# Side-chain recognition between a nanobody and a DUF6527 protein

The target was a DUF6527 family protein from Bacteroidota, or possibly one domain of it.

Target sequence: MMKFKHVFMTEIPQDPEQGILYVSIQYKVVVHLCACGCKNKVVTRLSPKDWELTFDGNGITLYPSIGNWNFKCQSHYWVKNNSIIDINDKPKVEKRKKKNFFSFFKLF

Its site combined helical Tyr27, strand residues including Lys28, Val29, Lys41, Val42, Val43, Arg45 and Trp51, and loop residues such as Gln14 and Asn70. The binder was a nanobody of 122 residues, numbered here sequentially along the chain rather than by an antibody convention.

Starting nanobody: QVQLVESGGGVVQAGGSLRLSCAASGSIPDIYISAWYRQAPGNVRRLVAAINSGDGITNYEDSVRGRFTISRDNAENTVSLQMNSLKPEDTAIYYCNVLYGGPGGRPLQDSWGQGTQVTVSS

Predicted complex (target, then binder):
């Protein structure tokens, strides 16, 4: 699990540094270099139909995951509180007694 | 891939004006931001001006503010840069850039023109 830093800025960075999430509220985008290290620029548009940004005072969360299917690396990951979580590197999940299946119908 | 073509560059004396235009070959879906960048010899490419297609908000590099005006013509599907009171330090290759696409939860794509030379002589 890899952790980025974040910067709030007004412009869109032309030459972003690896390991930094650049948040532009003015242009409603978050920019970073792909987490896999390929140095491709990833631009996520912030909108109700694209990505939602949550900032809790400490870190940036983007929803949903980011799929870079245009890149040779085909990387696919979550950004949660500045941490990069690769979809293929799933965290260990303790099986809850499943809790109730009805709670699965909470709308997303 | 969308291709962009700049026009309007050339040689002009200090104090003069030029208008750059950028047109796409074909339709560009869901344009988000249109921008002009420039690259002087020996330097990195830098943002000059940008315009958001949704709300029309513009942004300018400090050295051109008040002299340059970016605009977008939706009917012609072009973006333009009006450059007034040109100075020798404005000499550079000017590049058109658009950010576009994105529906369906995909990152935006960008496209670049091949550039047009602007030379301001004293």

All structures and effects described here are unverified predictions from a structural model.

At the outset, the nanobody's Tyr32, in CDR1, lay against the target's Val29 and Arg45. Its Ile33, Ala50 and Asn59 gathered around the target's Tyr27, while framework residues Tyr37 and Trp112 met the target's Gln14. CDR3 ran along the target's Val42, Val43 and Trp51. Each step made one replacement in the template, meaning the best design up to that point, and was judged against it.

## Step 1: Tyr32Asn

Once Tyr32Asn was introduced into CDR1, the predicted interaction weakened. The tyrosine had hydrogen-bonded to the backbone of the target's Tyr27 and Lys28 while resting on Val29 and Arg45. With asparagine, no reliable pose emerged. Asparagine can form hydrogen bonds, but probably lacked the reach and surface of the ring. The starting design remained the template.

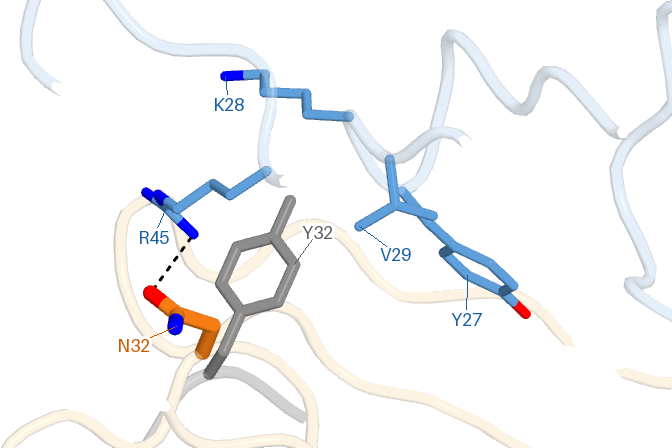
Tyr32Asn beside target Tyr27, Lys28, Val29 and Arg45, with the old side chain gray, the new one orange and target residues blue. The close-ups each come from a single predicted structure, whose polar contacts are dashed; the discussion ignores those that don't recur across predictions.

## Step 2: Gln109Phe

In predicted binding, the Gln109Phe variant was impaired. This CDR3 glutamine had only grazed the target's Asn70, and the phenylalanine variant could not be placed with confidence. So faint an original contact did not explain the loss. Glutamine was retained.

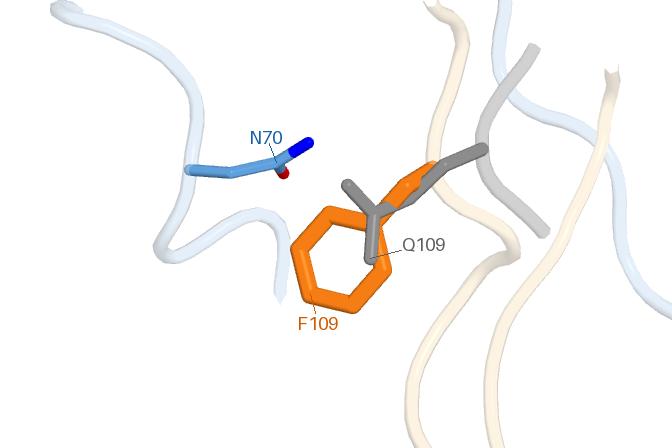
Gln109Phe near the target's Asn70.

## Step 3: Asp110Glu

Asp110Glu, also in CDR3, was a probable improvement. Aspartate had scarcely reached the target's Lys41, whereas glutamate formed a salt bridge with it. Both carry a negative charge, so the benefit presumably came from the extra methylene group, which brought the carboxylate within range of the lysine. This variant became the template.

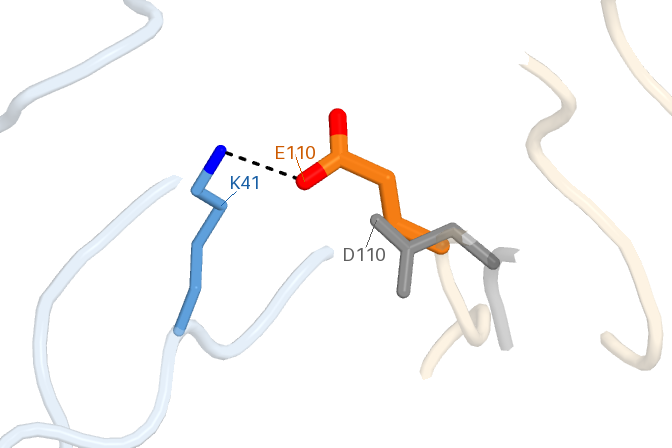
Asp110Glu near the target's Lys41.

## Step 4: Pro107Leu

With Pro107Leu in CDR3, the modelled interaction weakened sharply. Proline had nestled against the target's Val42 and Trp51, but leucine yielded no trustworthy pose. Hydrophobicity alone was evidently insufficient: leucine is bulkier, and lacks the ring through which proline restrains the backbone. The replacement was discarded.

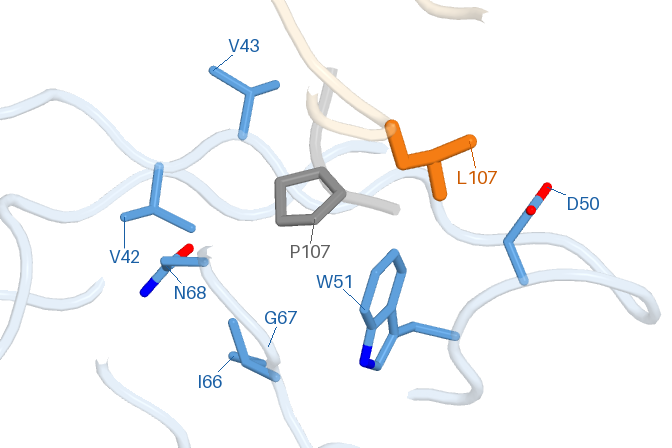
Pro107Leu, overlaid on the template's pose, among target residues including Val42, Val43 and Trp51.

## Step 5: Gln109Phe alongside Glu110

Computed binding was impaired when Gln109Phe was made in the template carrying Glu110. The phenyl ring packed against the target's Asn70, which glutamine had merely brushed, and the binder's Glu110 gained packing against the target's Lys41. These added contacts did not account for the decline, although a nonpolar ring may be a poor partner for a polar loop residue. Gln109 stayed.

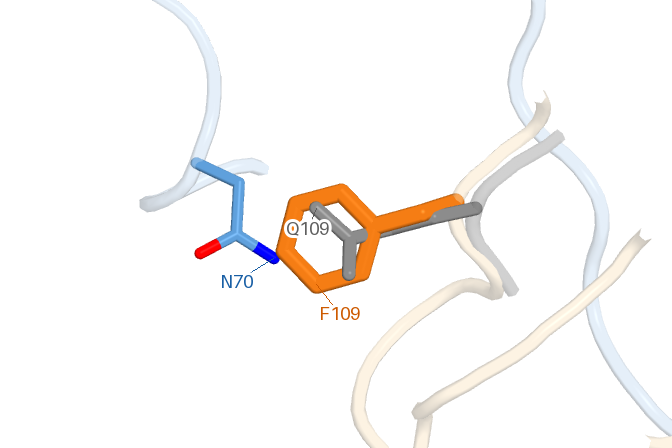
Gln109Phe, in the Glu110 background, near the target's Asn70.

## Step 6: Tyr32Asn alongside Glu110

In the same template, Tyr32Asn was a probable impairment, and a large one. Where tyrosine had bonded to the target's backbone at Tyr27 and Lys28 and covered Val29 and Arg45, asparagine again left the pose uncertain. The glutamate in CDR3 apparently could not compensate, and tyrosine was kept.

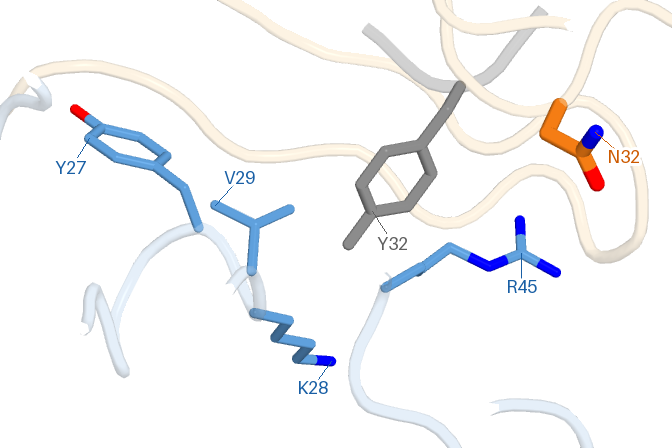
Tyr32Asn, in the Glu110 background, beside target Tyr27, Lys28, Val29 and Arg45.

## Step 7: Gly105Asp

After Gly105Asp was introduced into CDR3, predicted binding weakened. Glycine had lightly touched the target's Asp50 and Trp51, and aspartate packed on Trp51. The binder's Ile33 also gained contact with the target's Ile12, and its Pro107 with the target's Thr44. Repulsion from Asp50, or the loss of glycine's backbone freedom, may have outweighed these additions. The template was unchanged.

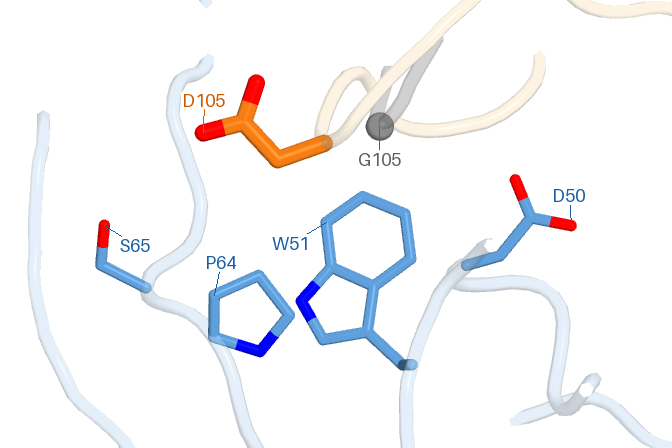
Gly105Asp near the target's Asp50, Trp51, Pro64 and Ser65.

## Step 8: Pro107Val

The Pro107Val variant was impaired in expected binding. Valine, close to proline in size, preserved the packing against the target's Val42 and Trp51. Since the partners were the same, the difference may have lain in the exact fit or in proline's stiffening of the loop. Proline was retained.

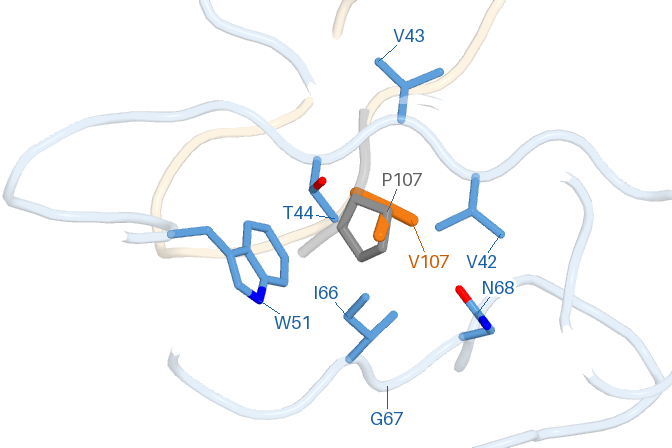
Pro107Val among target residues including Val42, Val43 and Trp51.

## Step 9: Pro107Ala

Pro107Ala amounted to a probable severe impairment. Proline's packing on the target's Val42 and Trp51 gave way to a complex with no dependable pose. With leucine and valine, this suggested a narrow size preference, in which a methyl group filled too little and leucine demanded too much room. Alanine was not adopted.

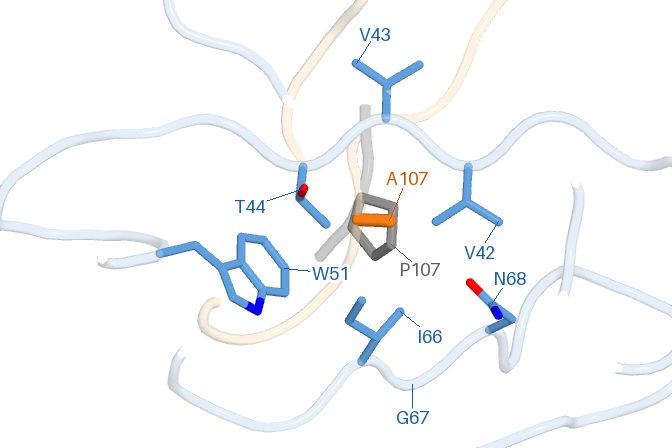
Pro107Ala near the target's Val42, Thr44, Trp51 and their neighbors.

## Step 10: Ile33Leu

Once Ile33Leu was made in CDR1, the predicted interaction strengthened greatly. Leucine, like isoleucine, packed on the target's Tyr27, and the contact changes lay elsewhere. The binder's framework Leu47 joined the packing on Tyr27, and its Tyr37 recovered a hydrogen bond to the target's Gln14 seen in the starting design. Its Tyr32 lost the bond to the target's Lys28 backbone.

Leucine branches one carbon farther from the backbone than isoleucine, and this shape may have let the framework settle more closely around the target's ring. The variant, carrying Leu33 and Glu110, became the template.

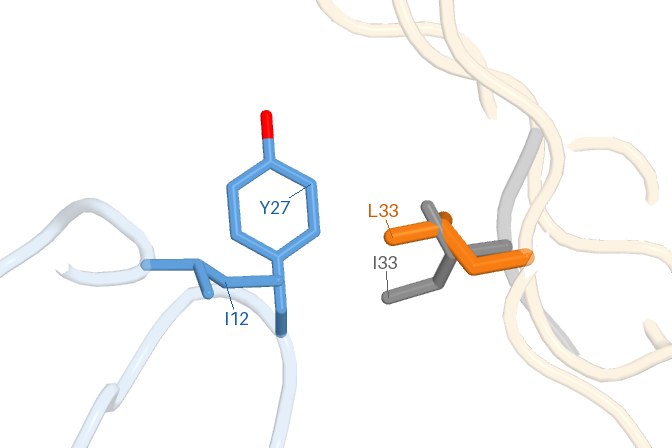
Ile33Leu beside the target's Ile12 and Tyr27.

## Step 11: Leu108Asn

Modelled binding was badly impaired in the Leu108Asn variant. This CDR3 leucine had made a backbone-to-backbone hydrogen bond with the target's Val43 and packed against Val43 and Arg45. Asparagine produced no convincing pose. Its backbone could in principle make the same bond, so the likelier problem was a polar amide facing valine and the hydrocarbon stem of arginine. Leucine stayed.

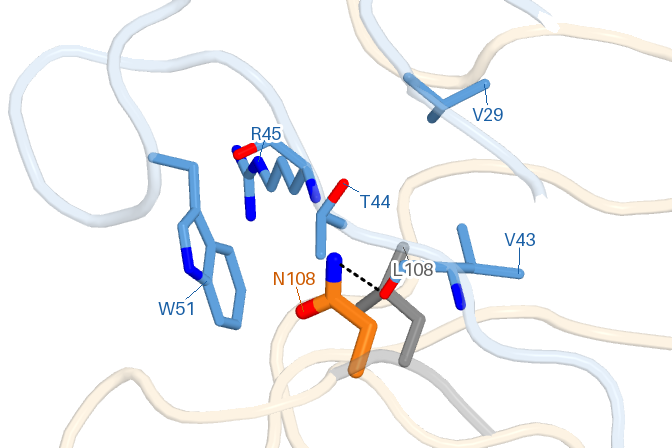
Leu108Asn among the target's Val29, Val43, Thr44, Arg45 and Trp51.

## Step 12: Gln109Gly

Gln109Gly was a probable impairment. Glutamine's glancing contact with the target's Asn70 disappeared, and glycine made no lasting contact of its own. Because phenylalanine had also fared worse, glutamine may have offered a useful compromise, being polar without loosening the loop as glycine can. It was kept.

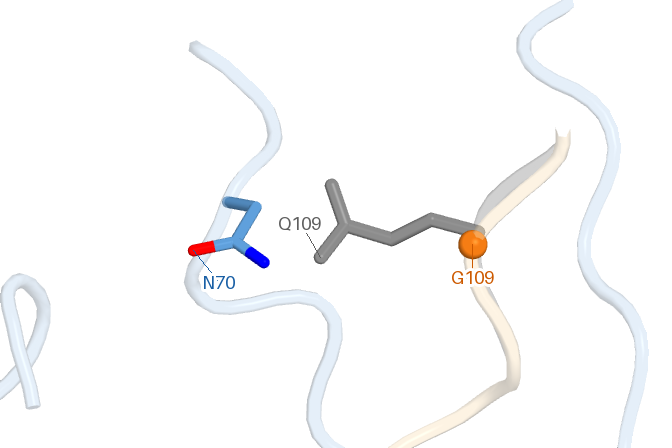
Gln109Gly near the target's Asn70.

## Step 13: Tyr32Gln

With Tyr32Gln in place, the computed interaction weakened markedly. In this template, tyrosine bonded to the backbone of the target's Tyr27 and packed on Val29 and Arg45. Glutamine gave no well-defined pose. Although longer than asparagine, it still offered no broad ring face, which may explain why both amides fell short. The replacement was dropped.

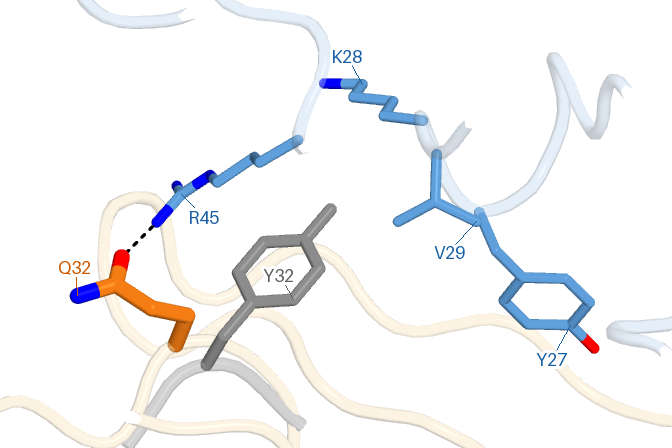
Tyr32Gln beside the target's Tyr27, Lys28, Val29 and Arg45.

## Step 14: Tyr32Thr

Predicted binding was strongly impaired for the Tyr32Thr variant. Threonine hydrogen-bonded to and packed on the target's Arg45, but lost tyrosine's contacts with Val29 and the Tyr27 backbone. Elsewhere, the binder's Asp55 gained a salt bridge to the target's Lys28, and its Arg106 packed on the target's Trp69. Meanwhile, its Tyr37 lost the hydrogen bond to the target's Gln14, and its Asn59 lost packing on the target's Gln26.

This scattered exchange suggested that the nanobody had shifted, gaining contacts worth less than those it gave up. Tyrosine remained.

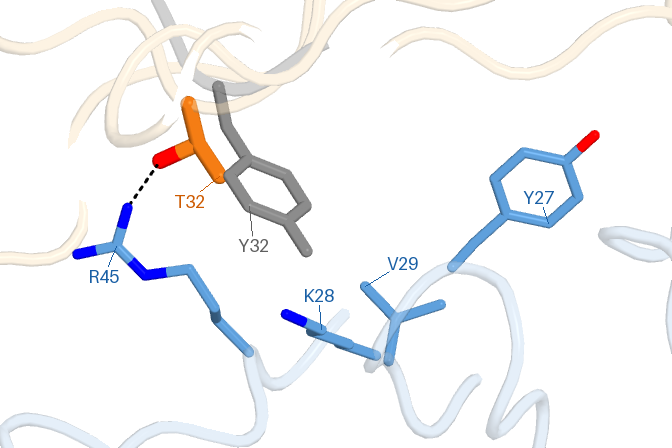
Tyr32Thr beside the target's Tyr27, Lys28, Val29 and Arg45.

## Step 15: Arg106His

Arg106His, in CDR3, probably made no real difference to binding. Arginine had skimmed the target's Trp51 and Asn70, and histidine skimmed Trp51 and Trp69. Neither was closely engaged, which plausibly explained the tolerance for a change in shape and charge. The template kept arginine.

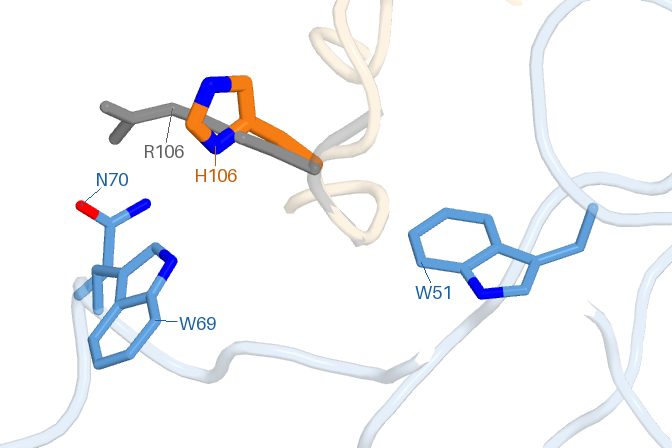
Arg106His near the target's Trp51, Trp69 and Asn70.

## Step 16: Leu108Thr

When Leu108Thr was introduced, the modelled interaction weakened substantially. No credible pose replaced the one in which leucine paired with the backbone of the target's Val43 and packed on Val43 and Arg45. Threonine suits extended backbones, but is shorter and more polar than leucine. As with asparagine, the loss of nonpolar surface was the likely cause, and leucine was retained.

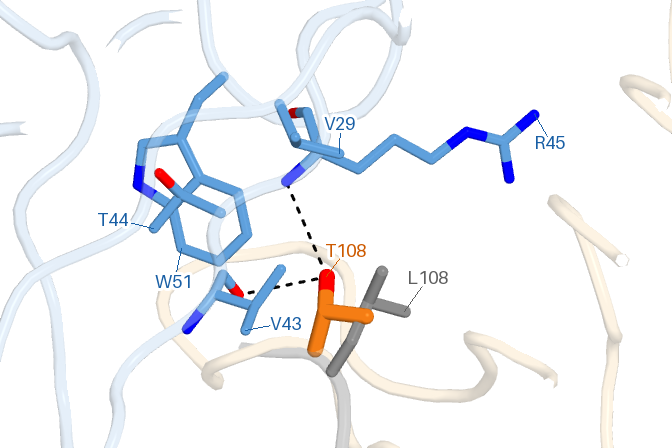
Leu108Thr among the target's Val29, Val43, Thr44, Arg45 and Trp51.

## Step 17: Pro107Gly

The Pro107Gly variant was greatly impaired in computed binding. Proline's packing on the target's Val42 and Trp51 dwindled to marginal contact with Val43 and Trp51. The binder's Gly105 gained a backbone-to-backbone hydrogen bond with the target's Gly67, but this apparently could not offset the missing bulk and rigidity. Proline stayed.

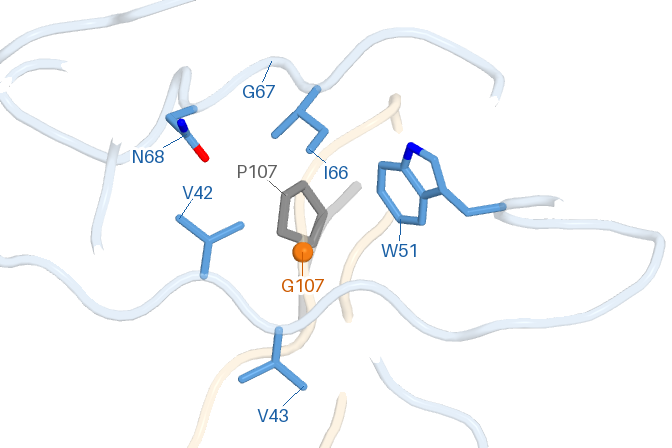
Pro107Gly among target residues including Val42, Trp51 and Gly67.

## Step 18: Tyr32Ile

Tyr32Ile was a probable major impairment. Isoleucine left the pose unresolved, where tyrosine had packed on the target's Val29 and Arg45 and bonded to the Tyr27 backbone. A nonpolar substitute thus served no better than the polar ones, suggesting that the position needed tyrosine's combination of reach, flat surface and hydrogen bonding. The template was unchanged.

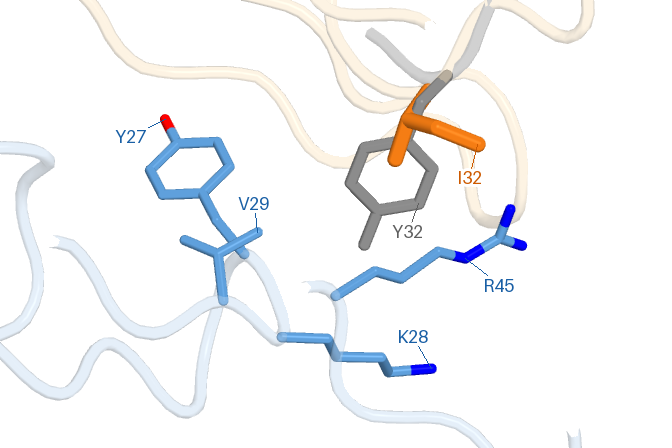
Tyr32Ile beside the target's Tyr27, Lys28, Val29 and Arg45.

## Step 19: Leu33Gly

Once Leu33Gly was introduced, the predicted interaction weakened drastically. Leucine had packed on the target's Tyr27, and without that side chain no pose could be assigned with confidence. Glycine presumably left a gap beside the aromatic ring and may also have loosened CDR1. Leucine was kept.

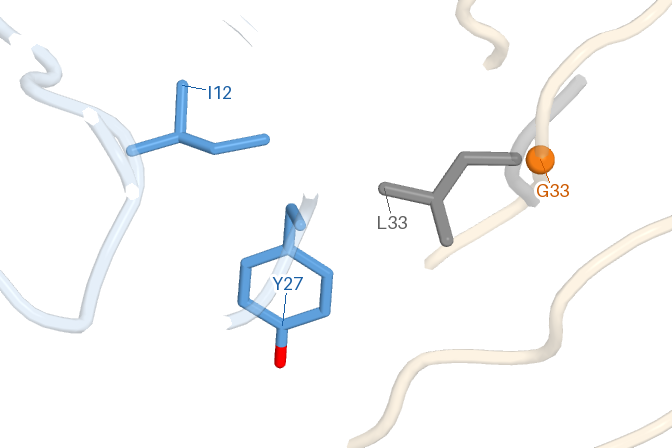
Leu33Gly, overlaid on the template's pose, beside the target's Ile12 and Tyr27.

## The resulting design

The best design carried Ile33Leu and Asp110Glu. It was predicted to bind far better than the starting nanobody, and its interface was modelled with confidence.

Final nanobody: QVQLVESGGGVVQAGGSLRLSCAASGSIPDIYLSAWYRQAPGNVRRLVAAINSGDGITNYEDSVRGRFTISRDNAENTVSLQMNSLKPEDTAIYYCNVLYGGPGGRPLQESWGQGTQVTVSS

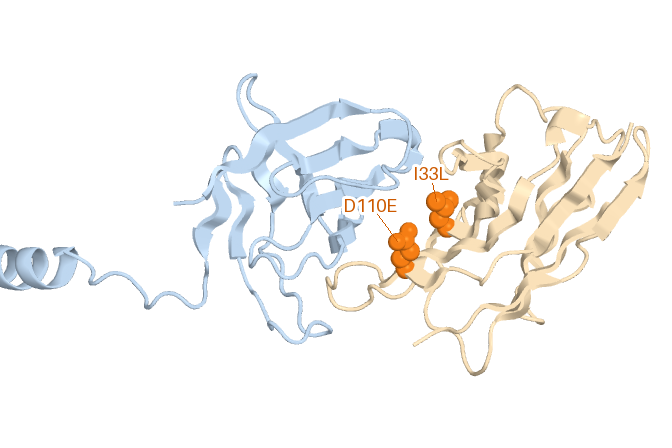
The final complex, with the target pale blue, the nanobody pale orange and the replaced side chains Leu33 and Glu110 as orange spheres.

## What the target wanted from a binder

The predictions favored nonpolar packing around the target's Tyr27, best supplied at binder position 33 by leucine, with support from the binder's Leu47, Ala50 and Asn59. At position 32 they favored tyrosine, spanning the target's Val29, Arg45 and Tyr27 backbone, although no other aromatic residue was tested. The nanobody's framework Tyr37, Arg45 and Trp112 met the target's Gln14, but were never varied.

In CDR3, the predictions favored compact, rigid proline at 107 against the target's Val42 and Trp51, nonpolar leucine at 108 along the target's Val43 and Arg45, and glutamate at 110, long enough to pair with the target's Lys41. Position 106 accepted histidine as well as arginine.

They argued against amide or β-branched substitutes at binder position 32, glycine at 33, aspartate at 105, abandoning proline at 107, small polar residues at 108, and phenylalanine or glycine at 109. Added contacts alone were a poor guide, and both predicted gains came from conservative replacements that kept a side chain's chemistry while adjusting its length or branching.